# Substitutions in a minibinder modelled against a DUF5615 protein

The target was a DUF5615 domain-containing protein from Nitrososphaeria.

Target sequence: MPHIIINSRFNFDLIHSEFKGRVIRSTLDEGCIFNFKESFQNVSKDTILINTITIEPEFSQNYFVQLIKKSNQITVRLYPTTDPKNKTPNVKRSLALIAKTILESDTNGGSFIVRTNLQQYLEEQM

Starting binder sequence: MKKFKSAKEALKYALDLAMELVADADESEKIEKALGLKDFDFDDDDKYDLDKLLNDPKKMAAVIDALREVAKKRPDLKDLAEDVIAELKKHQ

Structure prediction before any mutation:
């Protein structure tokens, strides 16, 4: 399971504003496009789903990125699937983009990564 | 029924499925400690000695226990988790 766990008290409403119809062209993988179509938040405001499309020259994938807020932590993870082979490098990069948005939106600089198995994807876009 | 090319492939699926229970840093740390792995990535198995893990009976028992928890808590993954368990047991 691709995941990034962030220590943050960031307001989820800012995530809604960043990923409503946002299209990003990859600078690292020619012909790859990230389309963050829309986001949904539950009534308790502790979970967000981001409807995401990764478009590549030969194929595309449509999936949800799940954000889970628990105490001081936000988990950015791929919404659970039954086939790990669909967890491609560009799917992982979409999670890294979302995590970077959360980190950059904390202008006070108090947010940091607690744990991740996507460290290389966080670094390659810096 | 999922068929695997090797016990190593089944183990990679097992490790990825074990992370399905990850909700926060505490849950992630529990799974990684139980399996002797840190920051596991299904596509980058070069970082891990999977053959050593396959031949460690204590850690393999922990892998199978984690898969049983996945099957219990995630009905949508139950069949895959059971197929992975069955393949890993052939290696034992």
């Amino acid at each position: 399971m691709p995941h990034i766990i962030i220590n943050s008290r960031f307001n989820f409403d800012l995530i809604h504003s960043e990923f409503k119809g946002r299209v990003i062209r990859s600078t690292l993988d020619e012909g790859c496009i990230f389309n963050f179509k829309e986001s949904f938040q539950n009534v308790s405001k502790d979970t967000i789903l981001i409807n995401t499309i990764t478009i590549e020259p030969e194929f595309s994938q449509n999936y949800f990125v799940q954000l889970i807020k628990k105490s001081n932590q936000i988990t950015v993870r791929l919404y659970p699937t039954t086939d790990p082979k669909n967890k491609t490098p560009n799917v992982k990069r979409s999670l890294a983009l979302i995590a970077k948005t959360i980190l950059e939106s904390d202008t006070n600089g108090g947010s940091f990564i607690v744990r991740t198995n996507l460290q290389q994807y966080l670094e390659e876009q810096m | 029924m999922k068929k695997f090319k090797s016990a190593k492939e089944a183990l990679k699926y097992a490790l990825d499925l074990a992370m399905e229970l990850v909700a926060d840093a505490d849950e992630s740390e529990k799974i990684e400690k139980a399996l002797g792995l840190k920051d596991f990535d299904f596509d980058d198995d070069d970082k891990y000695d999977l053959d050593k893990l396959l031949n460690d009976p204590k850690k393999m028992a922990a892998v199978i226990d984690a898969l049983r928890e996945v099957a219990k808590k995630r009905p949508d993954l139950k069949d895959l988790a059971e197929d992975v368990i069955a393949e890993l047991k052939k290696h034992q």

All structures and effects described here came from computational prediction, and no binding was measured.

## 1. Tyr13→Phe

Tyr13, in the binder's first helix, rested against target Pro84 and Lys85. With Phe, predicted binding was reduced. No reliable pose emerged, suggesting that the hydroxyl mattered, although it had shown no hydrogen bond to the target.

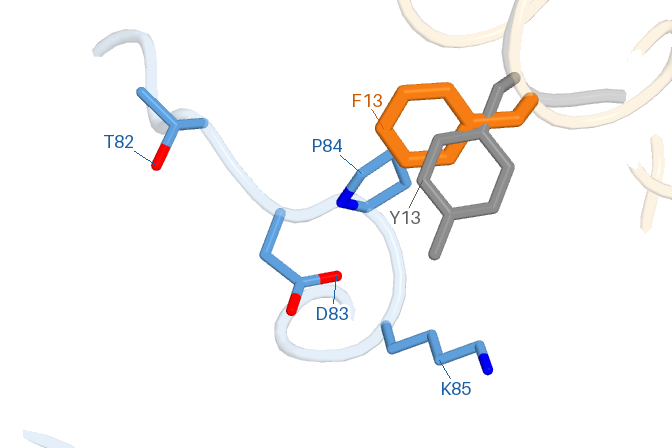
Tyr13→Phe overlaid on the baseline pose near target Pro84 and Lys85, with the old side chain gray, the new one orange and target residues blue. Throughout, dashed lines are the polar contacts of just the one model drawn; the text follows the consensus of the predictions, so the two can differ.

## 2. Tyr13→Leu

Leu replaced the same ring beside target Pro84 and Lys85. Predicted binding was reduced, and the binder's placement became uncertain. As with Phe, hydrophobic character alone appeared insufficient here.

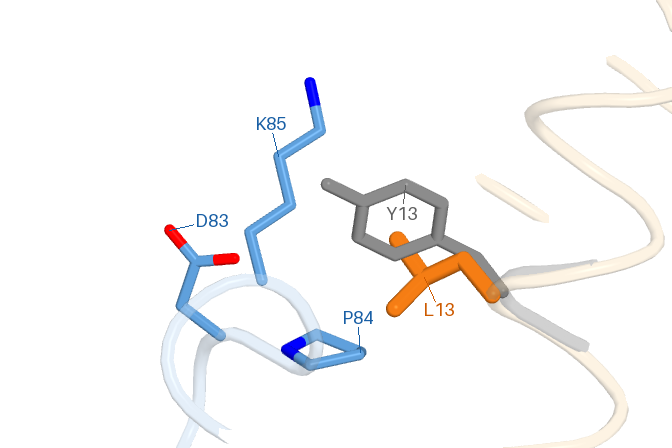
Tyr13→Leu overlaid on the baseline pose beside target Asp83, Pro84 and Lys85.

## 3. Asp79→Glu

Binder Asp79, in helix 5, had no persistent target contact. Lengthening it left predicted binding essentially unchanged. Glu79 also stayed clear of the target, and the salt bridge from binder Glu20 to target Lys87 disappeared without evident cost.

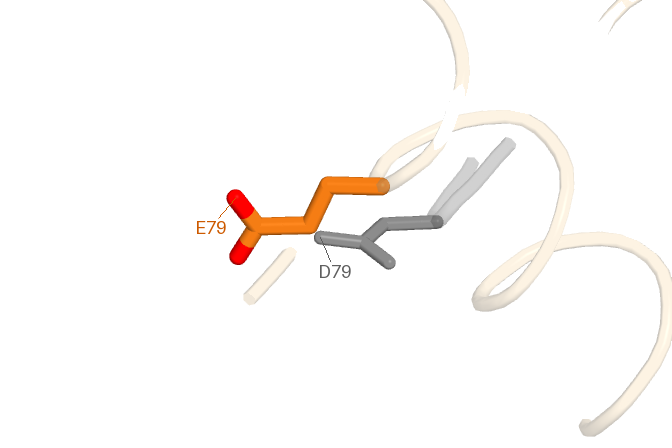
Asp79→Glu, with no target residue near enough to draw.

## 4. Tyr13→Phe/Ser28→Glu

Tyr13 contacted target Pro84 and Lys85, while Ser28, in helix 2, hydrogen-bonded to target Arg115. The pair reduced predicted binding and gave no dependable pose. Phe13 had done so alone, leaving the effect of Glu28 unresolved.

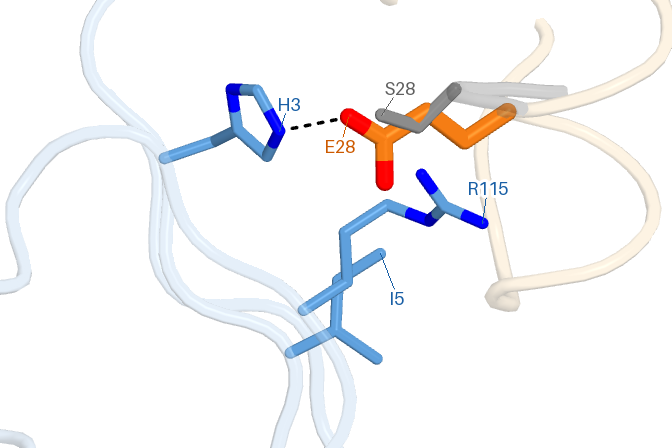
Ser28→Glu near target His3, Ile5 and Arg115.

## 5. Ala25→Leu

Ala25, in helix 2, nestled against target Ile5 and Arg115. Predicted binding was reduced by Leu, and the complex could not be placed reliably. The space that held a methyl group was probably too tight for a larger side chain.

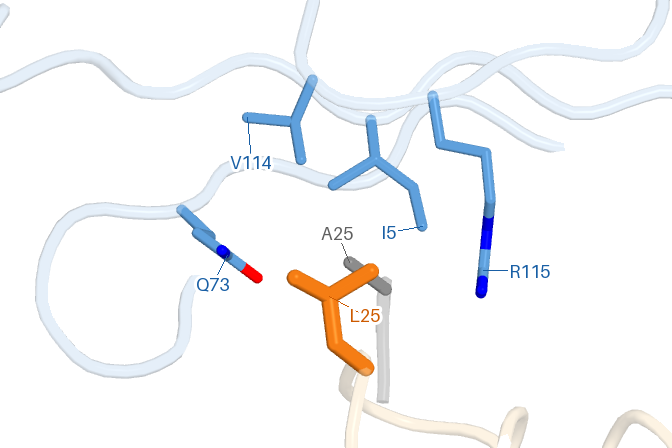
Ala25→Leu among target Ile5, Gln73, Val114 and Arg115.

## 6. Ser28→Gln

Gln replaced the serine hydrogen-bonded to target Arg115. Predicted binding was about the same. The longer side chain instead lay against target His3 and hydrogen-bonded to it, apparently an even exchange.

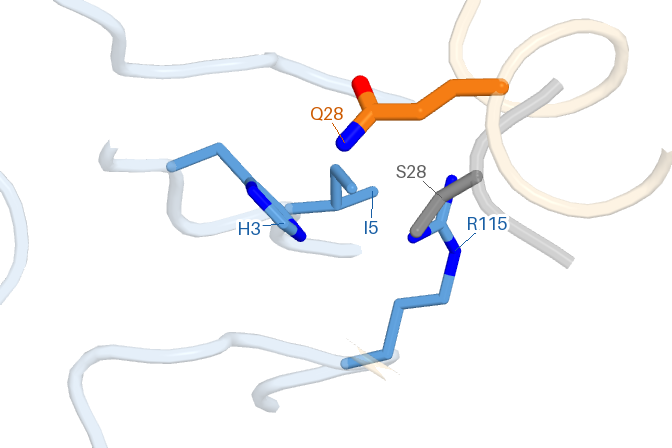
Ser28→Gln beside target His3, Ile5 and Arg115.

## 7. Tyr13→Ala/Asp76→Gln

Tyr13 leaned on target Pro84 and Lys85, whereas Asp76, in helix 5, had no stable target partner. Together the substitutions reduced predicted binding, leaving the pose uncertain. Loss of the tyrosine was a plausible cause given steps 1 and 2, but Gln76 was not tested separately.

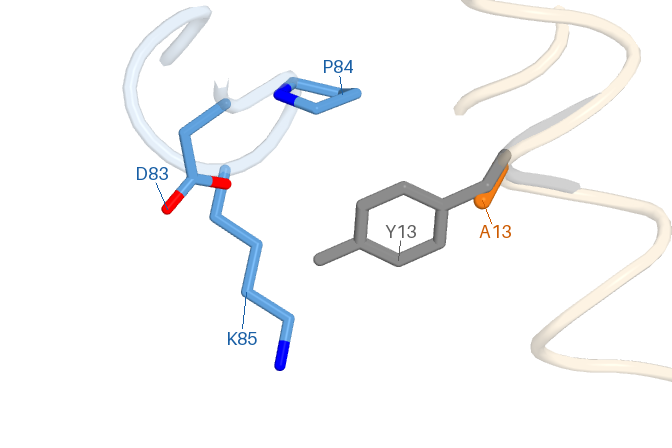
Tyr13→Ala overlaid on the baseline pose near target Asp83, Pro84 and Lys85.

## 8. Glu27→Asp

Glu27, in helix 2, made no lasting target contact. Shortening it greatly improved predicted binding, and this variant became the baseline. Asp27 formed a salt bridge with target Lys70, probably because the shorter, less flexible side chain positioned its charge better. The bridge from binder Glu20 to target Lys87 was again lost.

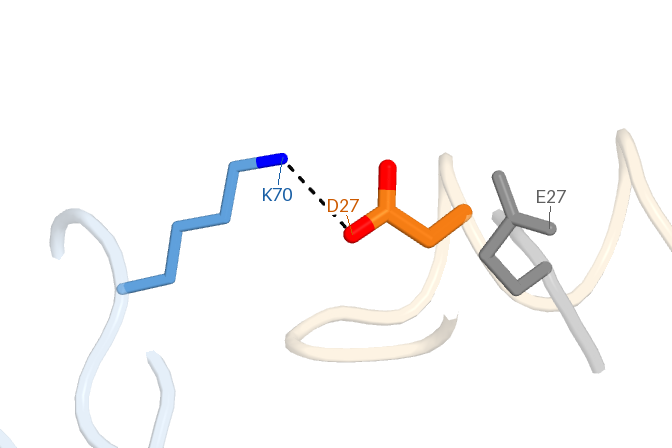
Glu27→Asp beside target Lys70.

## 9. Lys5→Ile/Asp24→Phe

Lys5, in a binder loop, had no consistent target contact. Asp24, in the loop before helix 2, lay against target Lys70 and Gln73 and formed a salt bridge with the lysine. Predicted binding was sharply reduced.

The pose shifted, with Ile5 grazing target Lys85 and Phe24 meeting target Thr75 and Arg77. Binder Val22, Ala23 and Ala25 lost their backbone hydrogen bonds to target Arg77, Thr75 and Gln73, respectively. The bulky ring may have displaced the loop, although neither substitution was isolated.

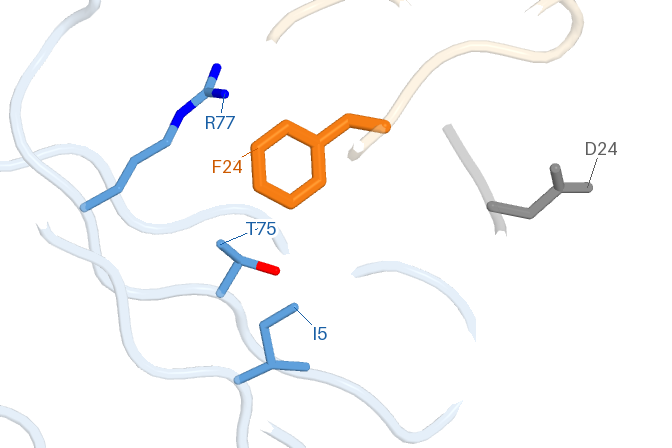
Asp24→Phe near target Ile5, Thr75 and Arg77, with the old binder overlaid on the new pose.

## 10. Ser28→Leu

Ser28 still hydrogen-bonded to target Arg115. Leu improved predicted binding and was carried into the baseline. It packed against target His3, Ile5 and Arg115, suggesting that covering this partly nonpolar surface was worth more than the hydrogen bond.

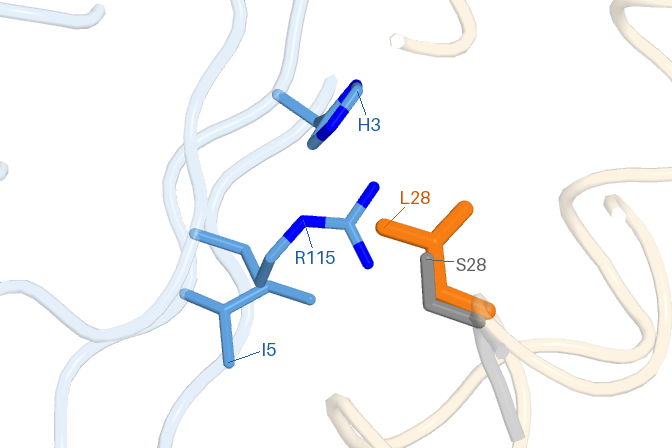
Ser28→Leu among target His3, Ile5 and Arg115.

## 11. Asp24→Glu/Leu28→Thr

Asp24 paired with target Lys70 and touched Gln73, while Leu28 covered target His3, Ile5 and Arg115. Predicted binding was strongly reduced, with no trustworthy pose. The longer acid may have crowded the loop, or the smaller Thr may have given up useful packing; their contributions could not be separated.

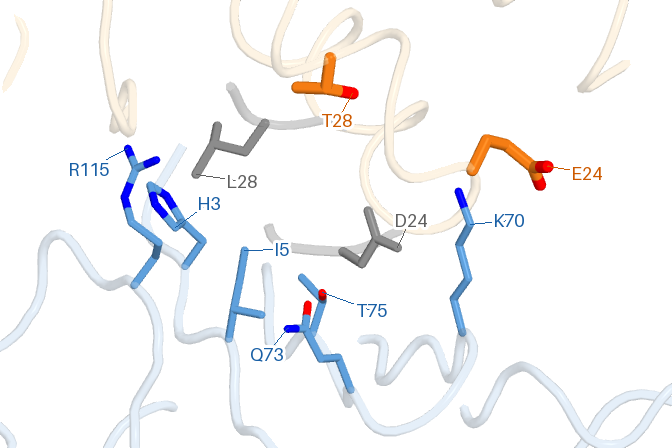
Asp24→Glu/Leu28→Thr overlaid on the baseline pose near target His3, Ile5, Lys70, Gln73 and Arg115.

## 12. Asp16→Ser

Asp16, in helix 1, touched target Met1, hydrogen-bonded to its backbone and formed a salt bridge with target Lys87. Ser reduced predicted binding. It kept only a hydrogen bond to Lys87, suggesting that the carboxylate was needed to engage both partners. Binder Glu20 also lost its bond to target Gln66, and binder Asp24 traded its bridge to target Lys70 for a hydrogen bond to Ser71.

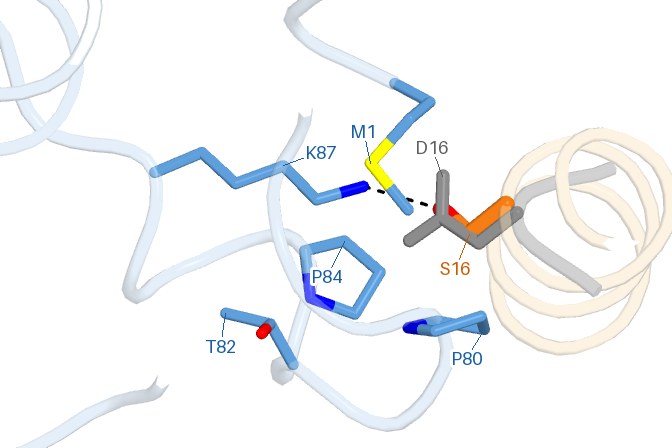
Asp16→Ser near target Met1, Pro84 and Lys87.

## 13. Leu28→Asp

Asp replaced the leucine resting on target His3, Ile5 and Arg115. A large reduction in predicted binding followed, and no convincing pose remained. Despite the nearby arginine, a short, charged side chain probably suited the nonpolar surface of Ile5 poorly.

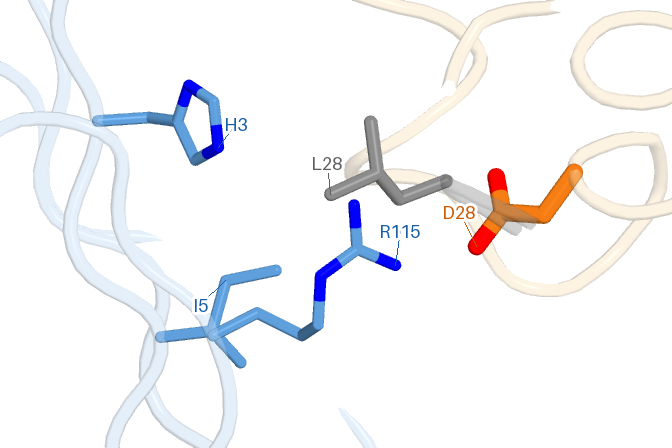
Leu28→Asp overlaid on the baseline pose near target His3, Ile5 and Arg115.

## 14. Glu29→Met/Leu77→Tyr

Binder Glu29, in helix 2, only brushed target Arg115, and binder Leu77, in helix 5, contacted target Tyr79 and Pro80. For the pair, predicted binding was reduced. Met29 found no regular partner, while Tyr77 kept the leucine's neighbours. Hydrogen bonds from binder Glu20 and Arg74 to target Gln66 and Tyr79, respectively, disappeared. These losses may have contributed, but could not be assigned to either substitution.

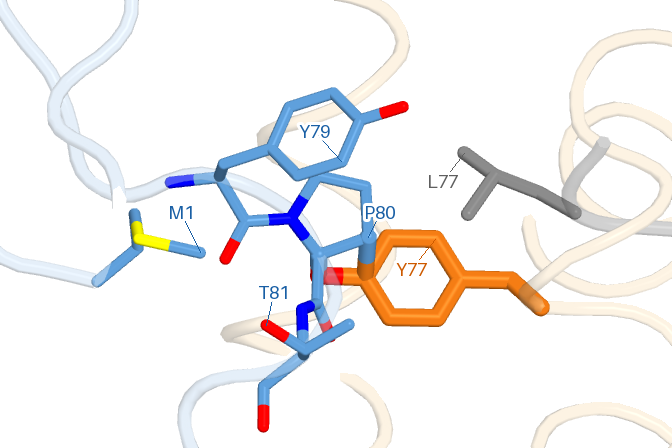
Leu77→Tyr near target Met1, Tyr79 and Pro80.

## 15. Ala23→Gly/Ile31→Leu

Loop residue Ala23 touched target Lys70 and made a backbone hydrogen bond to target Thr75; Ile31, in helix 2, had no sustained target contact. Predicted binding was improved, and both substitutions entered the baseline.

Gly23 kept the backbone bond but not the Lys70 contact, Leu31 remained off the interface, and binder Asp24 lost its salt bridge to target Lys70. The contacts did not explain the gain. A more accommodating loop or better packing within the binder was possible.

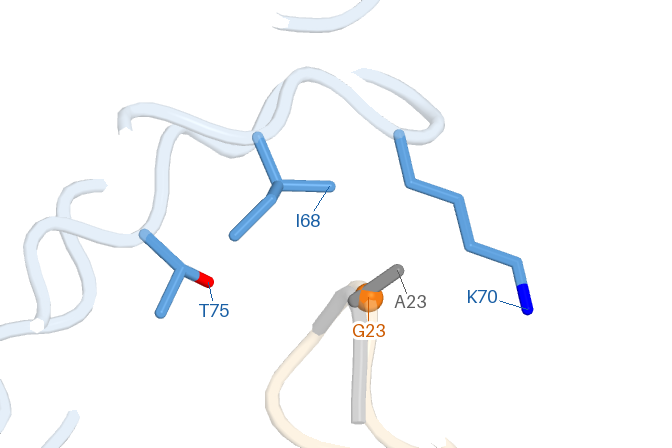
Ala23→Gly near target Ile68, Lys70 and Thr75.

## 16. Glu20→Asp

Glu20, in helix 1, hydrogen-bonded to target Gln66, formed a salt bridge with target Arg77 and rested on target Pro80. Shortening it markedly reduced predicted binding.

Asp20 kept the bridge and the packing and made a backbone bond to Arg77, but no longer reached Gln66. Binder Lys12 and Met19 lost packing against target Pro84 and Arg77, respectively. New contacts from binder Phe40 to target Asn117 and binder Phe42 to target Pro84 did not compensate. The reach of Glu probably helped seat helix 1.

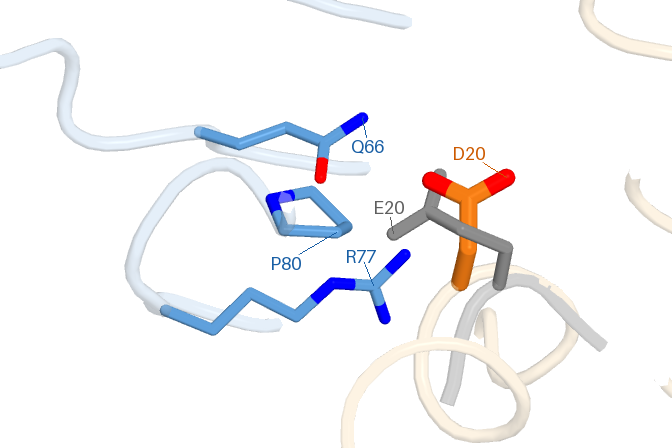
Glu20→Asp among target Gln66, Arg77 and Pro80.

## Final design and target preferences

The best design carried Ala23→Gly/Glu27→Asp/Ser28→Leu/Ile31→Leu. Its predicted binding was greatly improved over the start, and its interface was modelled with confidence.

Final binder sequence: MKKFKSAKEALKYALDLAMELVGDADDLEKLEKALGLKDFDFDDDDKYDLDKLLNDPKKMAAVIDALREVAKKRPDLKDLAEDVIAELKKHQ

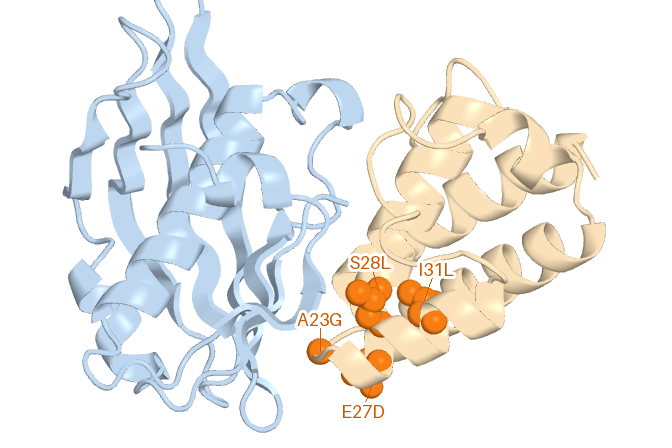
The final complex, with the target pale blue, the binder pale orange and side chains that differ from the start as orange spheres.

In helix 1, the predictions favored Tyr13 against target Pro84, Asp16 engaging target Met1 and Lys87, and Glu20 spanning target Gln66, Arg77 and Pro80. Binder residues 22, 23 and 25 made backbone bonds to the target strand carrying Gln73, Thr75 and Arg77. In helix 2, the predictions favored a small Ala25 and a hydrophobic Leu28 over target Ile5, with a short acid at 27 for target Lys70. Gly23 and Leu31 were supported only as a pair.

The predictions argued against replacing Tyr13, enlarging Ala25, removing the charge at 16 or placing Asp at 28, and more tentatively against altering Asp24. Matching charge alone was not enough: the same Glu-to-Asp change that improved predicted binding at 27 reduced it at 20, so each acid appeared to need the length that suited its partners.